# Side-chain substitutions in a minibinder against an MmcQ-like protein

The target was an MmcQ-like protein from Bacteroidota.

Target sequence: MYIERLREYCLSLPHVLESFPFDETTLVFKVGGKIFALIGLEHSPGYICLKCDPDEAIRLREHYSAVEAAYHMNKTHWNGITLGRDMPLEEVKRWVKHSYDLVYSRLSKQARQALIDNTTTQ

Starting binder sequence: QRERGRSVPREDRIAFFRALFHGTPEEFRRALARQLQAAKRYGNFTEELVEAVVELFESVSREDIEEMVSQ

In silico complex, binder last:
């Protein structure tokens, strides 16, 4: 339930592509060729990794038991969020949007222009 | 998906994702190496995979990936 709703939300954002770069159970969402979300489809409980502003990432980890640092991921302060715990799904979606915005805002001018040039309905 | 014959074994996929978040550095690198070697064996070692690994994991370079999959 939560995983499918999060997948649908990620795909509703502009220019999002999904893929399985590792295997069929690790779903990755990209905008402009950059990853903003990662979902483990066969993990129990459900789990999503998101980029977060460094100060907000620390605040979330202090506030929610569901939120932990993604220790092996890059220095953009990735959080891992366990689904169905103490963060409501609608708030998880807001942090998905936050991750998307961080990634989108850091795209090169060329990458953003390529997205704009290819858009006919978005 | 299993019917495509190009998948890493299920237990290796579960171990890989678990190691990402709860493994020691050694457990993580071992699980990643196994994932990459399996991808090469099954013909799924793509540039997309390499780019994702480098983008996601701060301790892994393209050189590390090449070493992990070399014989």
């Amino acid at each position: 339930m939560y995983i499918e709703r999060l997948r649908e939300y990620c795909l509703s954002l502009p220019h999002v592509l999904e893929s399985f770069p590792f295997d069929e159970t690790t779903l990755v969402f990209k905008v402009g060729g950059k990853i903003f979300a990662l979902i483990g489809l066969e993990h129990s409980p459900g789990y999503i990794c998101l980029k977060c502003d460094p100060d907000e990432a620390i605040r979330l980890r202090e506030h929610y038991s569901a939120v932990e640092a993604a220790y092996h991921m890059n220095k953009t302060h990735w959080n891992g969020i366990t689904l169905g715990r103490d963060m409501p799904l609608e708030e998880v979606k807001r942090w998905v949007k936050h991750s998307y915005d961080l990634v989108y805002s850091r795209l090169s001018k060329q990458a953003r222009q390529a997205l704009i040039d290819n858009t006919t309905t978005q | 998906q299993r019917e495509r014959g190009r998948s890493v074994p299920r237990e290796d996929r579960i171990a890989f994702f678990r190691a990402l978040f709860h493994g020691t550095p050694e457990e993580f690198r071992r699980a990643l190496a196994r994932q990459l070697q399996a991808a090469k064996r099954y013909g799924n070692f793509t540039e997309e995979l390499v780019e994702a690994v480098v983008e996601l994991f701060e301790s892994v370079s393209r050189e590390d990936i090449e070493e992990m999959v070399s014989q």

None of these binders was made or assayed; all structures and binding effects are predictions.

## 1. F17L and F28A

Binder Phe17, in helix 1, packed against target Leu38, Gly40, His43 and Tyr47, while binder Phe28, in helix 2, rested on target His72. Relative to the running best, initially the starting design, F17L with F28A hardly altered the predicted association.

Leu17 reached only target His43, and Ala28 still touched target His72. A new hydrogen bond from binder His22 to target Glu68 may have offset the lost packing. Neither substitution was kept.

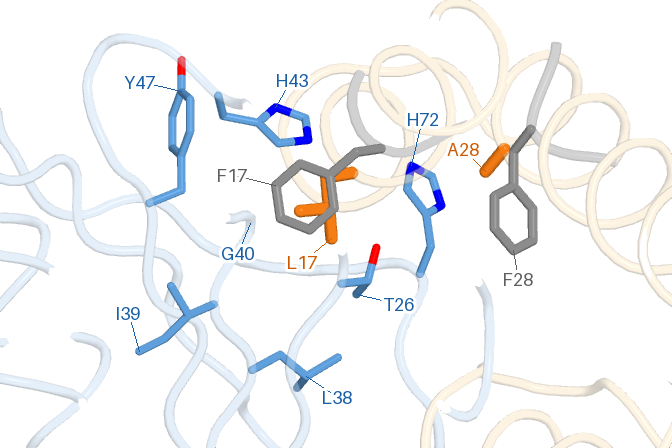
F17L and F28A near target Leu38, His43, Tyr47 and His72, with old side chains gray, new ones orange and target residues blue. Only one of the repeated predictions is pictured each time, with dashes for its possible hydrogen bonds; the description keeps to bonds found in a majority of the models.

## 2. L49F and L56K

In binder helix 3, Leu49 touched target Pro21 and Phe22, and Leu56 sat among target Phe22, Ile35, Leu38, Met73 and Trp78. The predicted consequence of L49F with L56K was greatly weakened binding, and both were dropped.

No reliable bound arrangement emerged. Burying lysine's charge among hydrophobic groups was a plausible cause, although the larger Phe49 could also have contributed.

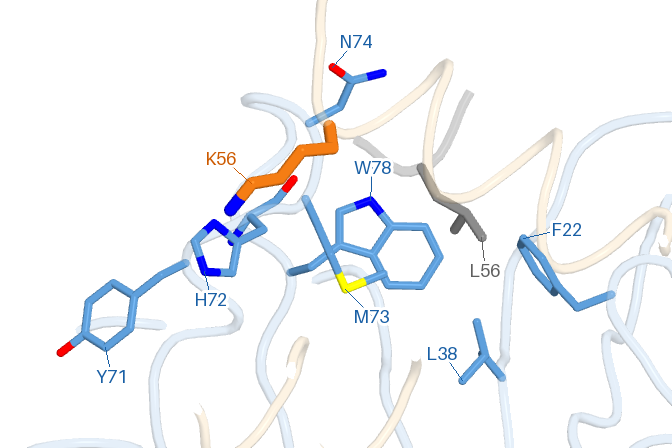
L56K, overlaid on the earlier pose, near target Phe22, Leu38, Met73 and Trp78.

## 3. L20K, L49F and L56Q

This candidate changed the same two leucines along with binder Leu20, which grazed target His72 from helix 1. The computed verdict was strongly destabilizing for binding, and nothing was retained.

Again the binder could not be placed with confidence. Glutamine is uncharged but polar, so it too may have suited the hydrophobic patch poorly. However, this candidate and the previous one shared L49F, so position 56 could not be singled out.

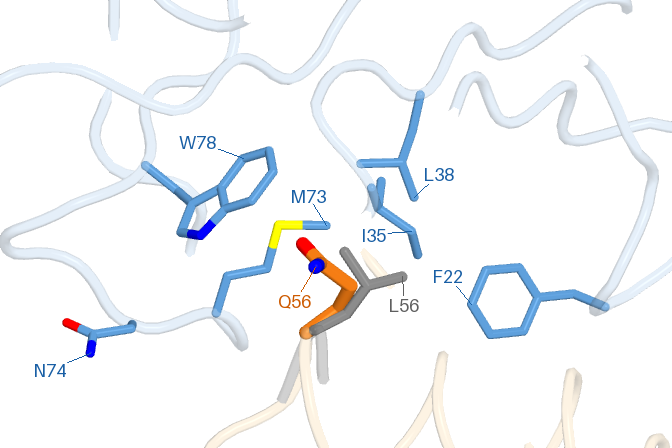
L56Q among target Phe22, Ile35, Leu38, Met73 and Trp78.

## 4. F16I

Binder Phe16, in helix 1, lay against target Phe22. For F16I, the predicted binding verdict was neutral, and phenylalanine stayed.

Ile16 made no lasting target contact. Elsewhere, hydrogen bonds formed to target Tyr71 and Glu68, while one to Glu24 disappeared. The aromatic pairing seemed dispensable, perhaps because other binder residues also covered target Phe22.

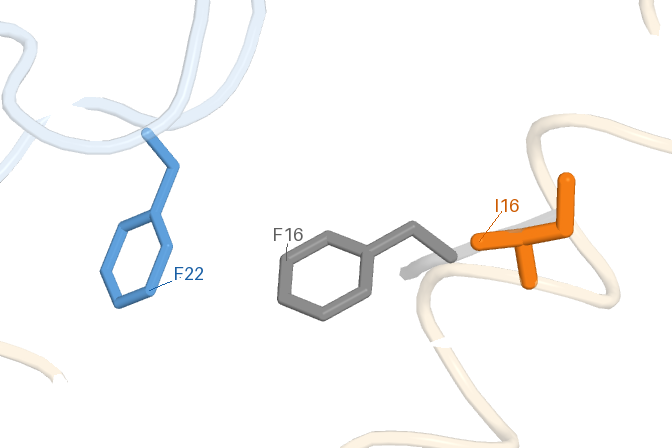
F16I beside target Phe22.

## 5. H22Y

Binder His22, in helix 1, scarcely reached target Glu68. Here H22Y kept predicted binding steady and was not adopted.

Tyr22 packed against the glutamate and hydrogen-bonded to it. Such a bond replaces bonds to water, which may explain the lack of a net gain.

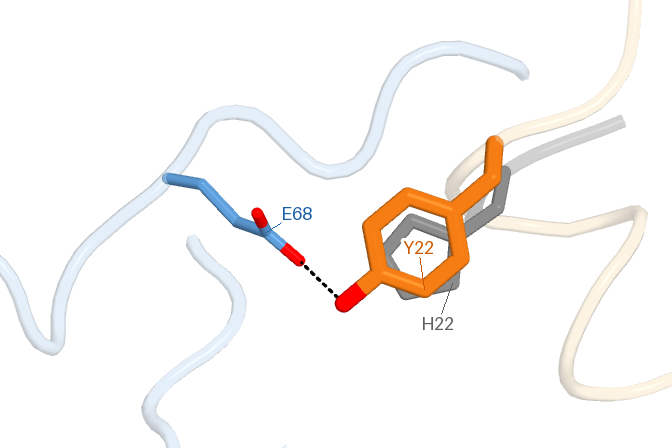
H22Y beside target Glu68.

## 6. I14S, F21W and H22W

In binder helix 1, Ile14 brushed target His43, Phe21 packed against target Tyr47, Cys49 and Ala70, and His22 grazed target Glu68. Relative to the running best, the three substitutions left the modelled association about the same, and none was kept.

Ser14 had no stable contact, Trp21 additionally reached target Met73, and Trp22 leaned on target Glu68. Extra aromatic surface apparently offered little in this combination.

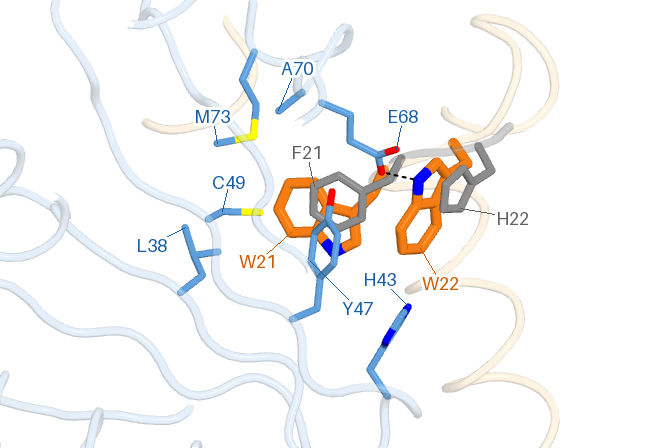
F21W and H22W near target Tyr47, Cys49, Glu68, Ala70 and Met73.

## 7. F17W

Binder Phe17 lay against target Leu38, Gly40, His43 and Tyr47. The predicted consequence of F17W was strengthened binding, and this candidate became the running best.

Trp17 packed against target Thr26, Leu38, Gly40 and His43 and hydrogen-bonded to Thr26. Tryptophan offers a broad ring and an NH donor, which phenylalanine and leucine lack. That pairing probably suited this partly polar site, outweighing a lost salt bridge between binder Arg10 and target Glu42.

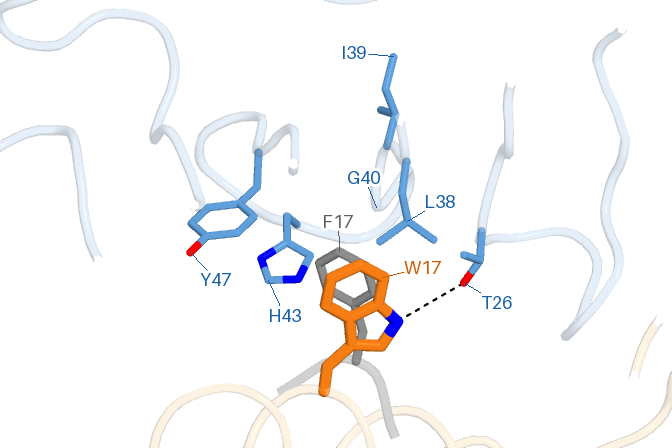
F17W near target Thr26, Leu38, Gly40 and His43.

## 8. L20Q

Binder Leu20 now packed against target His72 and Met73, with a backbone hydrogen bond to His72. The L20Q candidate was computed to be neutral for binding and was set aside.

Gln20 lost the packing, and its backbone bonded to that of target Tyr71 instead. Backbone bonds need no particular side chain, which may explain the tolerance.

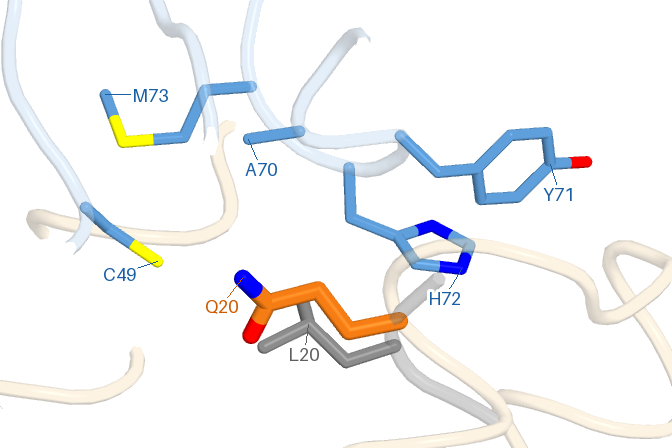
L20Q near target Tyr71, His72 and Met73.

## 9. P25S and E58Q

Binder Pro25, in helix 2, touched target His72, while binder Glu58, in the loop after helix 3, packed against and hydrogen-bonded to target Asn74. For P25S with E58Q, the predicted binding verdict was neutral, and neither was retained.

Both new residues made only glancing contacts, and binder Arg10 regained its salt bridge to target Glu42. Either the lost contacts mattered little or the bridge compensated.

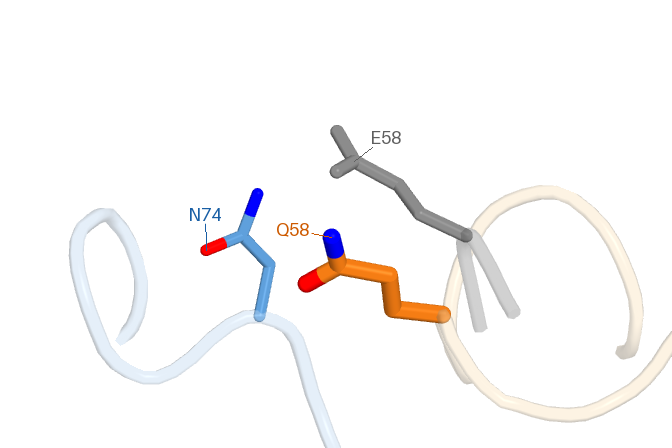
E58Q beside target Asn74.

## 10. R13L, F28E and V53Y

Binder Arg13, in helix 1, formed salt bridges with target Asp23 and Glu42. Binder Phe28 touched target His72, and Val53, in helix 3, touched target Phe22. Here R13L, F28E and V53Y sharply lowered predicted binding and were discarded.

No dependable complex was obtained. Lost charge pairing, an added acid or crowding by tyrosine could each have contributed.

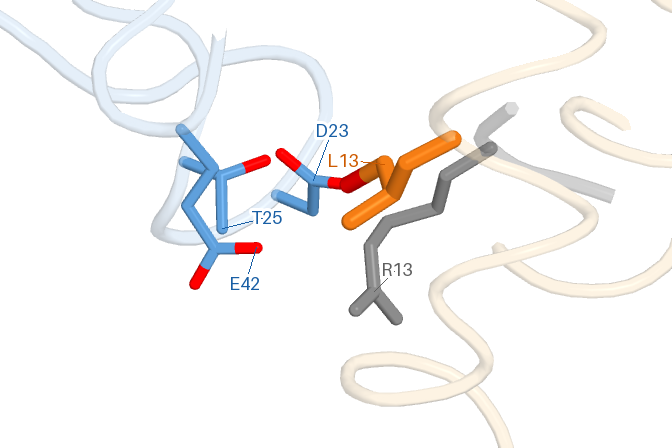
R13L near target Asp23, Thr25 and Glu42.

## 11. G23N and E48F

Binder Gly23, in a loop, hydrogen-bonded through its backbone to target His72. Binder Glu48, in helix 3, hydrogen-bonded to target Ser19 and touched Pro21. Relative to the running best, G23N with E48F weakened the predicted association, and both were dropped.

Asn23 only skimmed target His72, and Phe48 retained just the packing on target Pro21. Losing the hydrogen bonds was a likely cost, though the two effects were not separated.

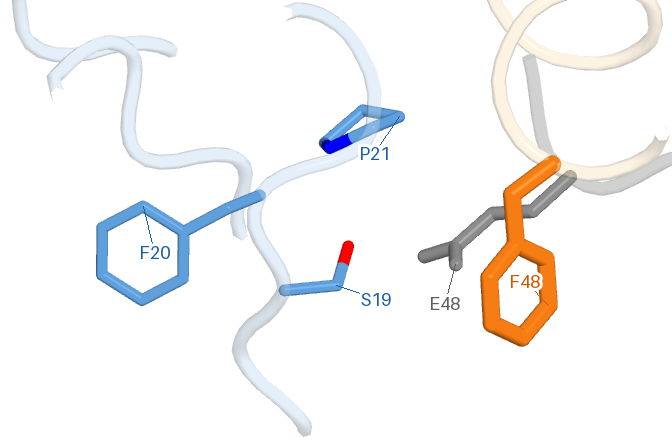
E48F near target Ser19, Phe20 and Pro21.

## 12. F16D, F21Y and E55R

Binder Phe16 touched target Phe22, and binder Phe21 touched target Tyr47, Cys49 and Ala70. Binder Glu55, in helix 3, lay against target Lys34 and Ile35, bonding to the latter's backbone. The computed verdict on F16D, F21Y and E55R was severely destabilizing for binding, so none was kept.

The binder's placement was uncertain. Since isoleucine had been tolerated at position 16, aspartate's charge was a likelier problem than loss of the ring. Arg55 might also have repelled target Lys34.

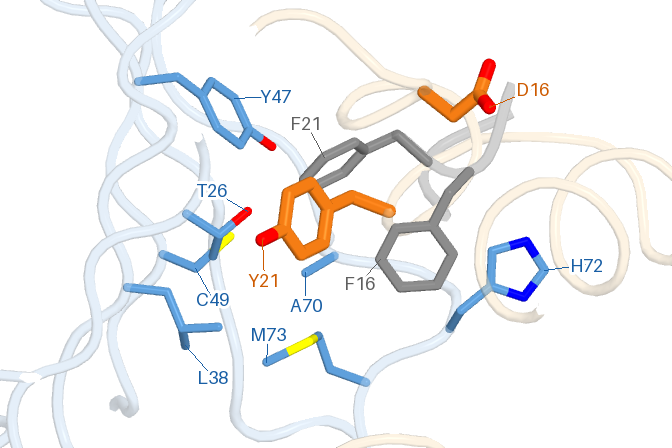
F21Y and F16D with target Leu38, Tyr47, Cys49, Ala70 and Met73.

## 13. E58T

Binder Glu58 rested on target Asn74 and hydrogen-bonded to it. For E58T, the predicted binding verdict was neutral, and glutamate stayed.

Thr58 merely brushed target Asn74 and Lys75. As in candidate 9, the hydrogen bond appeared expendable.

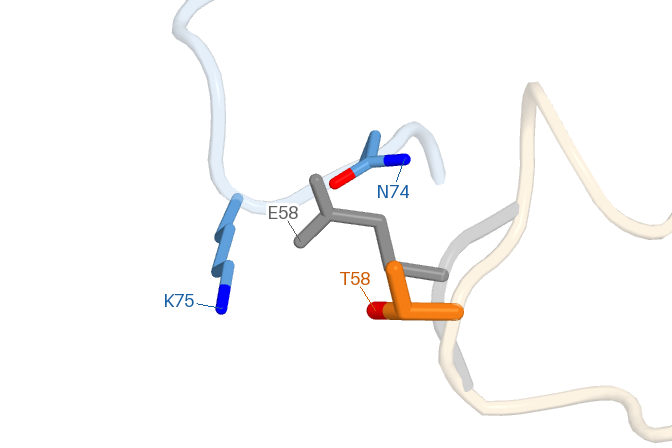
E58T near target Asn74 and Lys75.

## 14. F21V, E55Q and E58P

Binder Phe21 contacted target Tyr47, Cys49 and Ala70; binder Glu55 contacted target Lys34 and Ile35; and binder Glu58 contacted target Asn74. Looking at the three substitutions together, the predicted binding verdict was highly favorable, and this candidate became the running best.

Val21 touched only target Tyr47, Gln55 added a hydrogen bond to the backbone of target Gly33, and Pro58 packed against target Met73. Binder Arg13 also gained a salt bridge to target Glu24. A smaller residue at 21 may have let the binder settle differently, and proline may have stiffened its loop, but neither was tested alone.

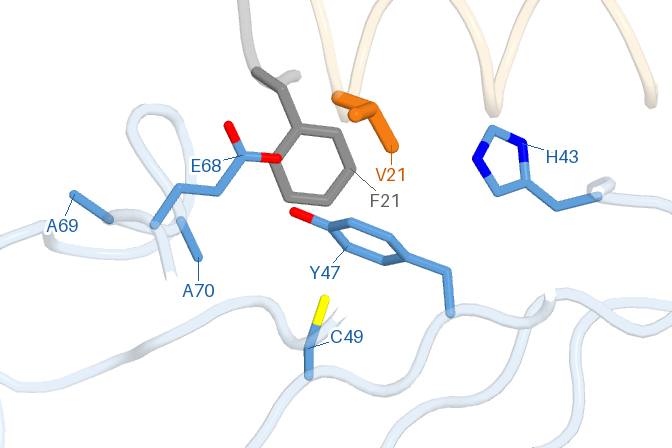
F21V near target His43, Tyr47, Cys49 and Ala70.

## 15. R2P and V21R

Binder Arg2, in the opening loop, had no stable target contact, and binder Val21 touched target Tyr47. Here R2P with V21R raised predicted binding, and both entered the running best.

Pro2 likewise made no lasting contact. Arg21 packed against target His43 and Tyr47, hydrogen-bonded to His43 and formed a salt bridge with Glu68. A long side chain with a charged tip plausibly suited this aromatic and acidic surface, although an indirect effect of Pro2 remained possible.

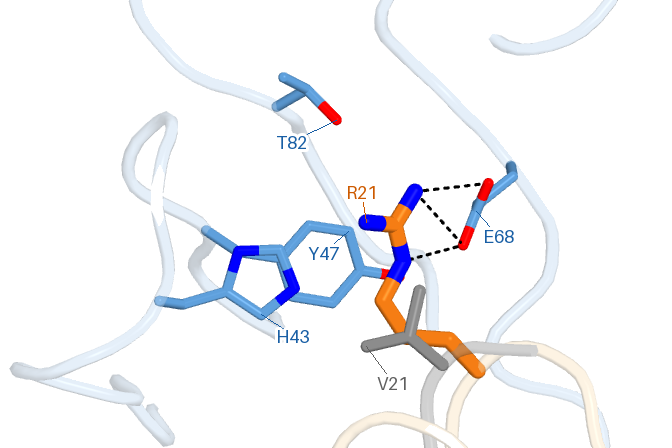
V21R near target His43, Tyr47, Glu68 and Thr82.

## 16. Q55E

Binder Gln55 bonded to the backbones of target Gly33 and Ile35 and packed against Lys34 and Ile35. Relative to the running best, Q55E left the predicted association essentially unchanged, and glutamine stayed.

Glu55 lost only the bond to target Gly33. This suggested that the large gain in candidate 14 owed more to F21V, E58P or both.

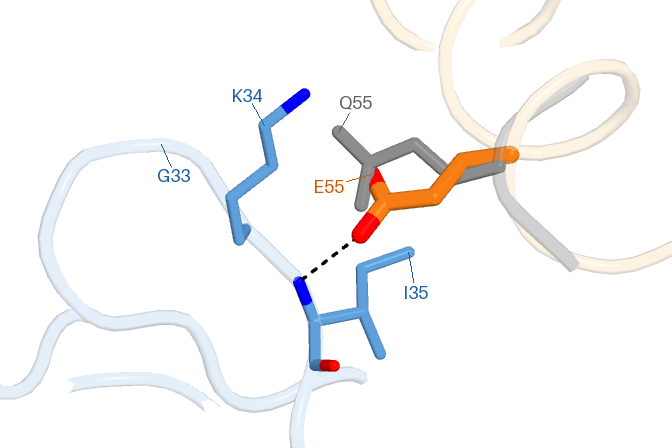
Q55E near target Gly33, Lys34 and Ile35.

## 17. L20F and Q55E

Binder Leu20 now lightly touched target Leu38, His72 and Met73, while binder Gln55 contacted target Gly33, Lys34 and Ile35. The predicted consequence of L20F with Q55E was weakened binding, and the pair was dropped.

Phe20 packed against target Cys49 and Met73, Glu55 again lost the bond to target Gly33, and binder Phe16 left target Phe22. Because Q55E alone was neutral, L20F was the likelier cause, perhaps through crowding. The lost Phe16 contact was an insufficient explanation, since F16I had removed it without a penalty.

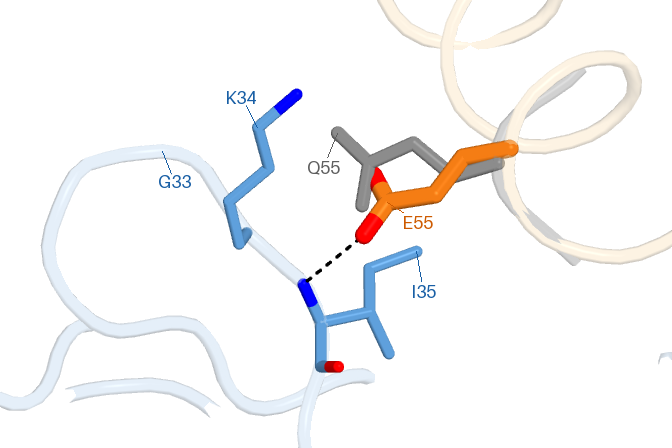
Q55E beside target Gly33, Lys34 and Ile35.

## The overall best and what the target wants

Candidate 15 ranked best, with a confidently modelled interface and predicted binding far better than the start. It carried R2P, F17W, F21R (by way of valine), E55Q and E58P.

Final binder sequence: QPERGRSVPREDRIAFWRALRHGTPEEFRRALARQLQAAKRYGNFTEELVEAVVQLFPSVSREDIEEMVSQ

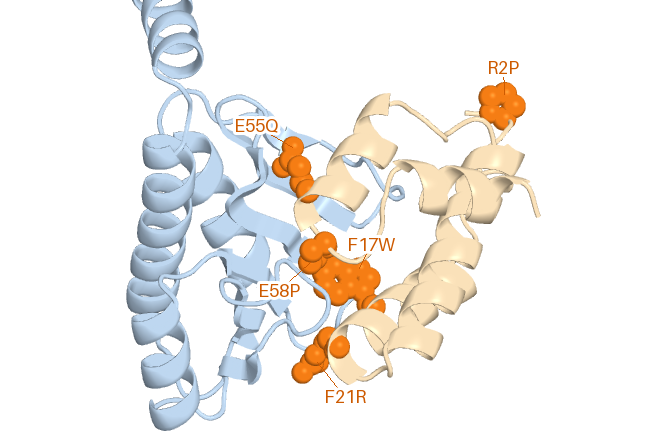
The final complex, with the target pale blue, the binder pale orange and side chains differing from the start as orange spheres.

In binder helix 1, the predictions favored tryptophan at 17, combining packing with a hydrogen bond to target Thr26. They also favored arginine at 21, facing target His43, Tyr47 and Glu68, and proline at loop position 58, against target Met73, although both arrived alongside other substitutions. Binder position 55 accepted glutamine or glutamate.

On the evidence of combined substitutions, the predictions favored keeping binder Leu49, Val53 and Leu56 aliphatic around target Phe22, and binder Arg13 positive beside target Asp23, Glu24 and Glu42. They likewise supported keeping binder Gly23 and Glu48 for their hydrogen bonds. They disfavored candidates with a polar or charged residue at 56, aspartate at 16 together with arginine at 55, or aromatic bulk at 20, 49 or 53.